Reading a nanobody interface on AdaA, one substitution at a time

The starting design is a nanobody, a single-domain antibody fragment, set against the bifunctional transcriptional activator/DNA repair enzyme AdaA from Clostridiaceae; the target chain used may be one domain of it. No binding has been measured here: the structures and the outcomes are all computed. Residues are numbered sequentially along each chain, not by an antibody scheme.

Target sequence: MLISLNKFFSDKMMDLSITKIDRDNKIPHILDYINKNLSKKLSLDLLSSIFYINKYHLCHLFKKNTGFTVQEYVIYKRIMKAKELLSQGISAVETCDAVGFGDYSNFYRYFKKVVGKTPKEFFMQ
Starting design: QVQLQESGGGLVQAGGSLRLSCAASGRTNSIFVVGWFRQAPGKEREFVAAINLLLDTTNYADSVKGRFTISRDNAKNTVYLQMNSLKPEDTAVYYCAAKDLERLRPQYDYWGQGTQVTVSS

Here is the predicted structure of the unmutated complex.
Amino acid sequence: MLISLNKFFSDKMMDLSITKIDRDNKIPHILDYINKNLSKKLSLDLLSSIFYINKYHLCHLFKKNTGFTVQEYVIYKRIMKAKELLSQGISAVETCDAVGFGDYSNFYRYFKKVVGKTPKEFFMQ
Amino acid sequence: QVQLQESGGGLVQAGGSLRLSCAASGRTNSIFVVGWFRQAPGKEREFVAAINLLLDTTNYADSVKGRFTISRDNAKNTVYLQMNSLKPEDTAVYYCAAKDLERLRPQYDYWGQGTQVTVSS
């Protein structure tokens, strides 16, 4: 494995950038964390703790920068992942658990709202 | 990609009612926020009401609370603004707008052409 001078300088400059961005804009890092952890509980309390930000300020900042709430974003991304898993042949019940929904009726409802079909209809296509 | 078309505007006497419609067409799968804005001559465009189609929540400007109701039909491609107890100061061009969750920015991404509402005294 080879490490170039350009990679070394890029990584060091990114580290310095992250420190300054952490004071002013944590949203890209929060989005990345959500996308990598969809199967887990993603509460405002947890995100507040991880990113060292008051949860009420987190809600405001997230909405201001993305135009959506954390809840809306998480629901949408979980449903998009669910489409992928159903397409791979994973059952609707197993998919619901795998993408972090704790309640199948909520999974069913949001899947239909986002996809326009029930999980069963989508799976059968 | 998404097209919005308003309808239902017109002339009405003060105290009357109108129902505006916003029909969405095109790729609407990621459209979950629809709002109404209005602009009177010589004034800036102002927020009126919005509905979140994913969470089924609504939000209203203080000037219209209790008089206007935003809703959607079961088809999910049409949003309504029921305007009751209309006042001359409600006279404006009303615009429908939508946010696309795939764009992830604070602005409304799509706008209709507007429909004129005129409230006479």

The starting design sits on a mostly helical face of the target, using all three of its loops. In CDR1, Ser30 and Phe32 lie against the target's Tyr76, and Val33 meets Phe68. In CDR2, Asn52 hydrogen-bonds to Glu72, Leu54 and Leu55 cover nonpolar and mixed surface around Glu72, and Asp56 forms a salt bridge with Lys113. In CDR3, Leu101 and Leu104 reach the Phe68 and Tyr73 region, flanked by Lys99, Glu102 and Arg105. Each design below changes the best one so far, called the template.

What happens if a CDR3 leucine becomes its own isomer, Leu104Ile? The design ranks lower, and the template stays as it is. In the template, Leu104 sits against the target's Thr66 and Tyr73; the model does not place Ile104 reliably, so its new contacts are unknown. Since the two side chains are equally greasy and equal in size, shape is the likelier issue.

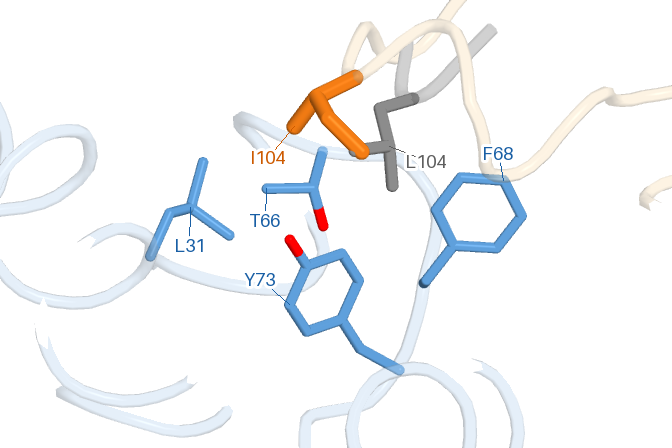
Leu104Ile in close-up, with the old side chain in gray, the new one in orange and target residues Leu31, Thr66, Phe68 and Tyr73 in blue. These views use one predicted model apiece and draw its polar contacts as dashes; some don't hold up in repeat predictions, and the text doesn't count them.

What if CDR1 and CDR3 change together, as Ser30Val/Glu102Met/Leu104Arg/Arg105Tyr? Computed binding goes down sharply, and the template is kept. Ser30 and Glu102 both touch the target's Tyr76, Glu102 with a hydrogen bond as well; Leu104 covers Thr66 and Tyr73, and Arg105 pairs backbone to backbone with Thr66. None of the replacements is placed with confidence. Putting a charge where Leu104 meets nonpolar surface may hurt, but the four substitutions cannot be separated.

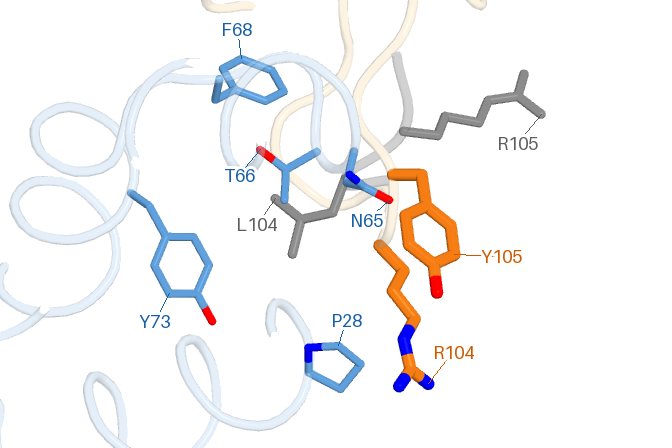
Leu104Arg and Arg105Tyr, from the variant laid onto the template's pose, near target residues Pro28, Asn65, Thr66, Phe68 and Tyr73.

Can the other CDR3 leucine be trimmed, as Leu101Val? The modelled interface improves, and this design becomes the template. Leu101 touches the target's Phe68, Glu72, Tyr73 and Tyr76; Val101 keeps all but Glu72. Elsewhere, Asn29 gains a hydrogen bond to the backbone of Val114 and Phe32 reaches Glu72, while Val33 lets go of Phe68. A more compact side chain perhaps fits better among the aromatic rings.

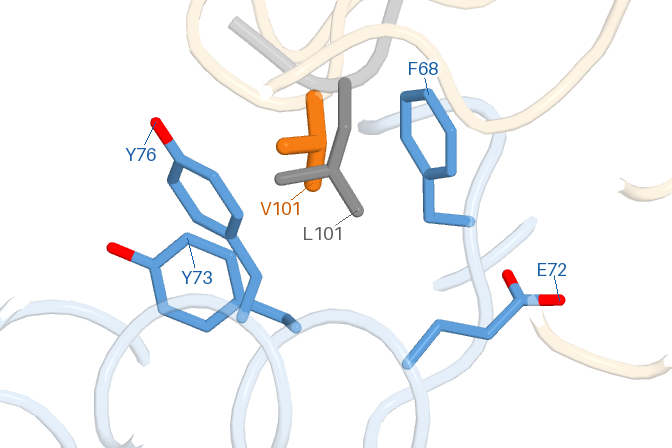
Leu101Val in close-up, with target residues Phe68, Glu72, Tyr73 and Tyr76.

What does a broader CDR3 rewrite do, Val101Thr/Leu104Pro/Arg105Ile/Pro106Tyr? This one ranks far lower, and the template stands. Val101 lies on the target's Phe68, Tyr73 and Tyr76, Leu104 on Leu31, Thr66 and Tyr73, and Arg105 holds its backbone pairing with Thr66; Pro106 only grazes Lys64 to Gly67. The new residues have no reliable placement. Proline's rigid ring may disturb the loop at 104, though the blame could lie with any of the four.

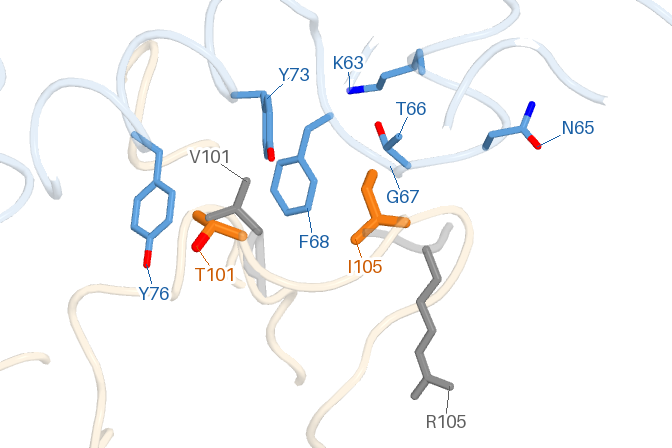
Val101Thr and Arg105Ile, from the variant laid onto the template's pose, near target residues Lys63, Asn65, Thr66, Gly67, Phe68, Tyr73 and Tyr76.

Does the edge of the interface welcome larger rings, with Asn29Phe/Leu53Phe/Leu54Tyr/Pro106Ser? The modelled interface deteriorates badly, and the template is unchanged. Asn29 hydrogen-bonds to the target's Lys83 and to the backbone of Val114. Leu54 lies against Glu72, Ile75 and Tyr110, and its backbone hydrogen-bonds to Lys113. Leu53 and Pro106 make only light contact. No new contacts can be read with confidence. The added bulk may not fit, but the substitutions arrive together and share the result.

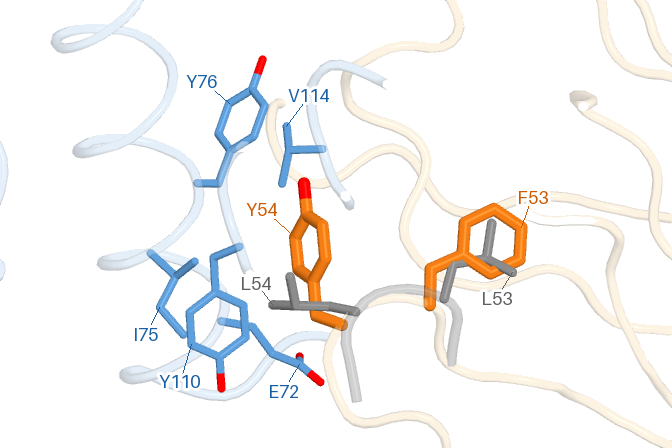
Leu54Tyr and Leu53Phe, from the variant laid onto the template's pose, near target residues Glu72, Ile75, Tyr76, Tyr110 and Val114.

In CDR2, can a long charged side chain replace a short polar one, Asn52Arg? Computed binding goes up, and the substitution is carried forward. Asn52 offers the target's Glu72 a hydrogen bond; Arg52 forms a salt bridge with it, lies against it, and adds a hydrogen bond to the backbone of Gly67. It also comes near Lys63, a like charge. Val33 regains Phe68, and Leu54 now touches Lys113. The attraction to Glu72 probably outweighs the repulsion from Lys63.

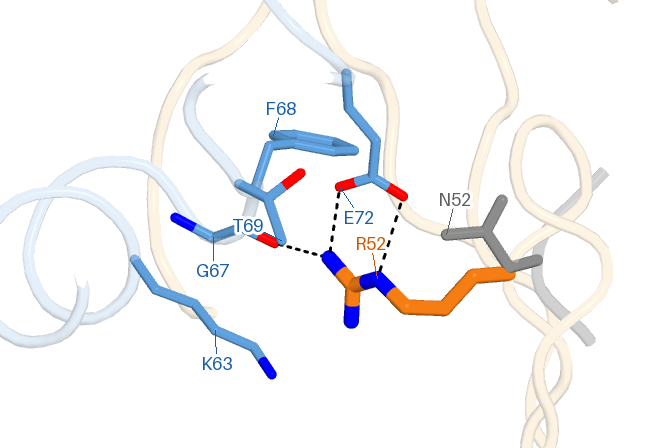
Asn52Arg in close-up, with target residues Lys63, Gly67, Phe68, Thr69 and Glu72.

What follows from Lys99Gln/Asp100Ser/Arg103Phe/Leu104Gly, all in CDR3? The design ranks far lower than the template, which remains in place. Lys99 lies on the target's Phe68, but Gln99 merely grazes Gly67. Leu104 covers Leu31, Thr66 and Tyr73, while Gly104 only brushes Thr66. Asp100 touches Phe68 lightly and Ser100 not steadily; residue 103 has no steady contact either way. CDR1 shifts too, losing contacts with Phe68, Tyr76 and Val114. Missing nonpolar surface at 104 is a plausible cause, but this group cannot prove it.

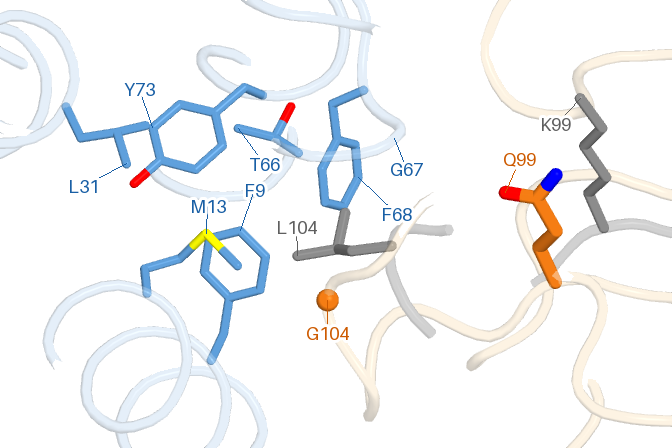
Leu104Gly and Lys99Gln in close-up, with target residues Phe9, Met13, Leu31, Thr66, Gly67, Phe68 and Tyr73.

How does CDR2 take a positive charge at Leu54Arg? Computed binding drops steeply, and the template holds. Leu54 rests on the target's Glu72, Ile75, Tyr110 and Lys113, with a backbone hydrogen bond to Lys113. Arg54 is not confidently placed. A likely reason is that a charged side chain poorly replaces leucine in this partly nonpolar spot.

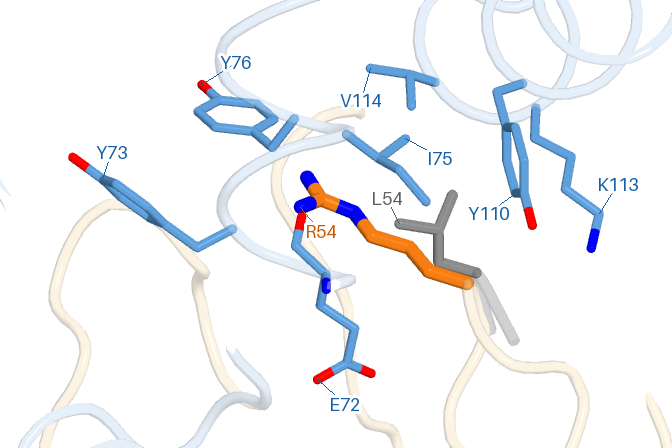
Leu54Arg, from the variant laid onto the template's pose, near target residues Glu72, Tyr73, Ile75, Tyr76, Tyr110, Lys113 and Val114.

What does Leu104Gly do by itself? The modelled interface deteriorates greatly, and the template stays. Leu104's cover over the target's Leu31, Thr66 and Tyr73 shrinks to a light touch on Thr66 and Phe68. Arg105 loses its backbone pairing with Thr66, Lys99 leaves Phe68 and Ser30 leaves Tyr76, while Leu55 gains Tyr110. Removing the side chain probably leaves nonpolar surface uncovered. This substitution alone is thus enough for a large predicted loss, though what its three earlier companions add remains unknown.

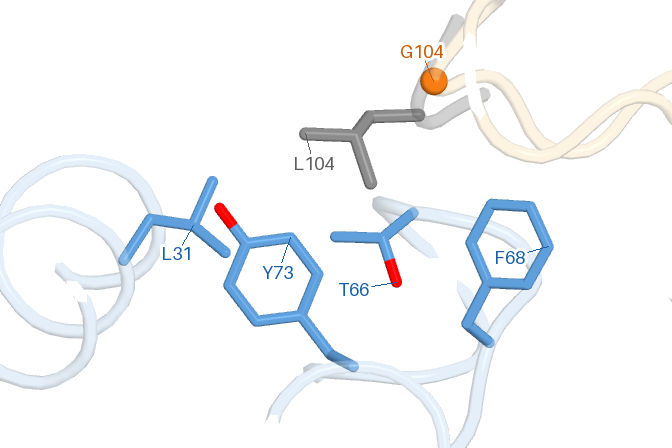
Leu104Gly in close-up, with target residues Leu31, Thr66, Phe68 and Tyr73.

Can an aromatic ring stand in for an acid, Glu102Tyr? The design ranks level with the template, which is kept. Glu102 hydrogen-bonds to the target's Tyr76 and lies against it; Tyr102 instead rests on Met80. Around it, Phe32 trades Val114 for Gly67, Ser30 and Val33 lose their contacts, and Leu54 and Leu55 gain Tyr76 and Tyr110. The new nonpolar contacts may roughly offset what is lost.

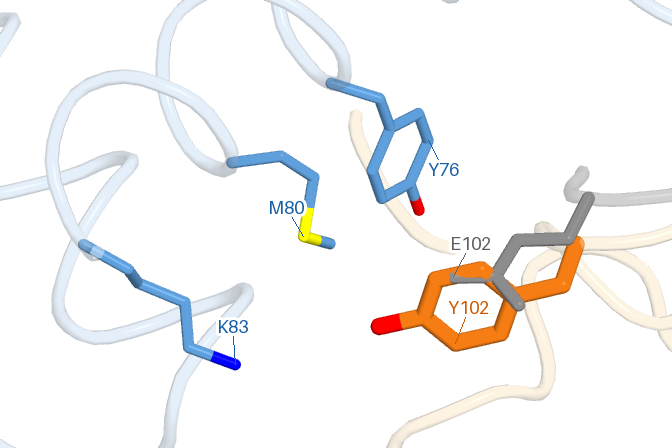
Glu102Tyr in close-up, with target residues Tyr76, Met80 and Lys83.

Does one more carbon in CDR1 matter, Val33Ile? Computed binding barely moves, and the template is retained. Both side chains lie on the target's Phe68, although Arg52 loses its hydrogen bond to the backbone of Gly67. The small increase in nonpolar size seems to bring no net benefit.

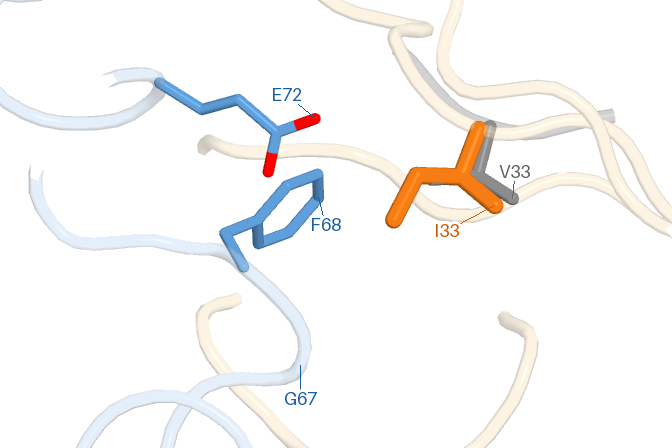
Val33Ile in close-up, with target residues Gly67, Phe68 and Glu72.

What if CDR1 and CDR3 change together as Val33Trp/Asp100Asn/Val101Ile/Gln107Glu? This design ranks higher and becomes the template. Trp33 stays on the target's Phe68, and Ile101 keeps Phe68 and Tyr76. Asn100 touches Phe68 as lightly as Asp100 does, and Glu107 gains a faint contact with Ser17. Lys99 adds Gly67 and Pro106 adds Asn65, while Ser30 leaves Tyr76 and Phe32 leaves Phe68. Greater nonpolar bulk at 33 and 101 may help, but the group does not show which substitution matters.

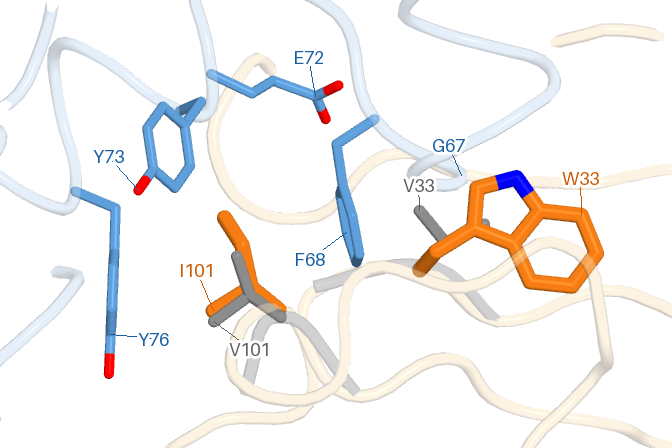
Val101Ile and Val33Trp, with the old binder laid onto the new pose, near target residues Gly67, Phe68, Glu72, Tyr73 and Tyr76.

With those companions in place, what does the reversal Ile101Val do? The modelled interface deteriorates, and Ile101 stays in the template. Both residues touch the target's Phe68 and Tyr76, so the listed contacts do not explain the drop. Isoleucine's extra carbon may simply fill the space better. The result suggests that Ile101 contributes to the template's standing.

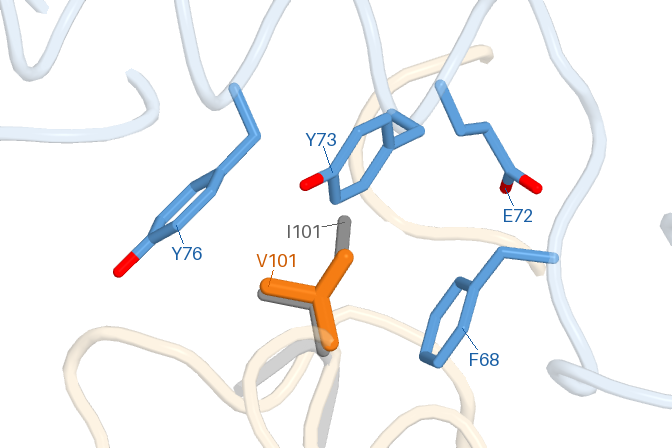
Ile101Val in close-up, with target residues Phe68, Glu72, Tyr73 and Tyr76.

And near the end of CDR3, Tyr108Met? Computed binding is essentially unchanged, and the template remains. Neither side chain makes steady contact with the target, which fits the flat result.

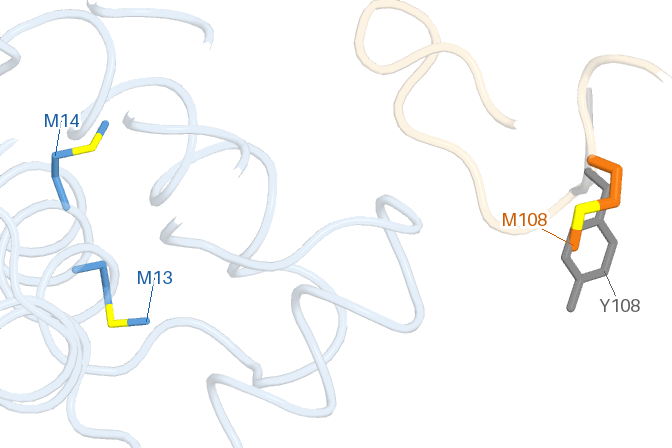
Tyr108Met in close-up, with target residues Met13 and Met14.

What if a CDR2 side chain is removed, Leu55Gly? The design falls far below the template, which is kept. Leu55 lies on the target's Gln71 and Glu72; the model gives Gly55 no dependable position. Losing the nonpolar side chain is the probable cost.

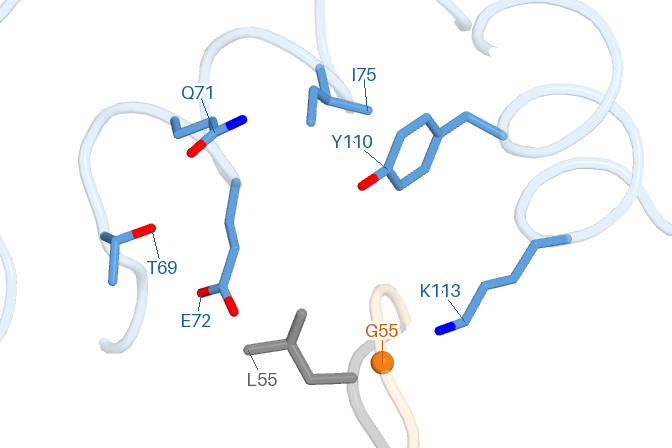
Leu55Gly in close-up, with target residues Thr69, Gln71, Glu72, Ile75, Tyr110 and Lys113.

Can a polar residue of similar size do the job there, Leu55Asn? Computed binding again goes down by a wide margin, and the template stands. The same contacts with the target's Gln71 and Glu72 are at stake, and Asn55 is not reliably placed. Because asparagine is close to leucine in size, its polarity is the likelier problem.

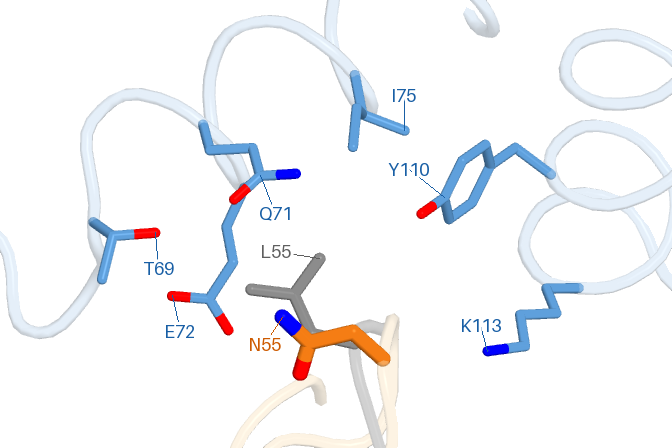
Leu55Asn, from the variant laid onto the template's pose, near target residues Thr69, Gln71, Glu72, Ile75, Tyr110 and Lys113.

The best design overall is therefore the one carrying Val33Trp/Asn52Arg/Asp100Asn/Leu101Ile/Gln107Glu relative to the start, and it ranks far higher than the starting design.

Final design: QVQLQESGGGLVQAGGSLRLSCAASGRTNSIFWVGWFRQAPGKEREFVAAIRLLLDTTNYADSVKGRFTISRDNAKNTVYLQMNSLKPEDTAVYYCAAKNIERLRPEYDYWGQGTQVTVSS

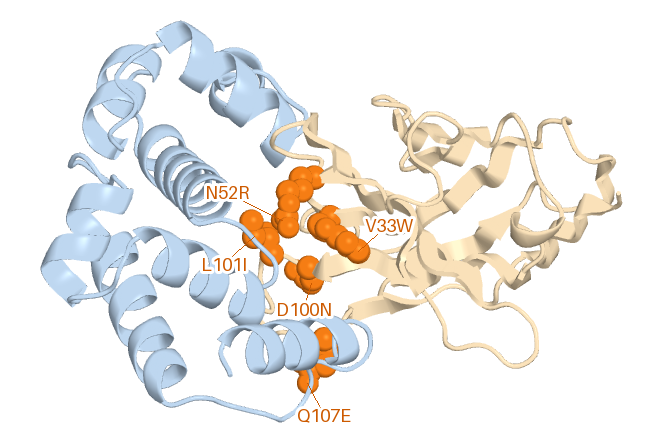
The whole final complex, with the target in pale blue, the binder in pale orange and the side chains that differ from the start as orange spheres.

What does this target want from a binder? The predictions favor nonpolar side chains at the center. Leucine is the best residue tried at 104, over Thr66 and Tyr73: isoleucine and glycine each lose alone, and arginine and proline appear only in groups that fail. At 101, near Phe68 and Tyr76, valine outranks leucine in the starting design and isoleucine outranks valine in the final one. Position 33 also faces Phe68; isoleucine is neutral there, and tryptophan comes in with a successful group, so its own share is unproven.

In CDR2, the predictions favor arginine at 52, paired with Glu72, and leucine at both 54 and 55. Arginine at 54 and glycine or asparagine at 55 are all costly. Asp56 keeps a salt bridge with Lys113 in the final model, but is never varied. Positions 102 and 108 look more tolerant, as Glu102Tyr and Tyr108Met change little. The things to avoid are charge at 54, polarity at 55 and a missing side chain at 55 or 104. Sweeping changes that include 104 also fare badly, though their individual parts mostly remain untested.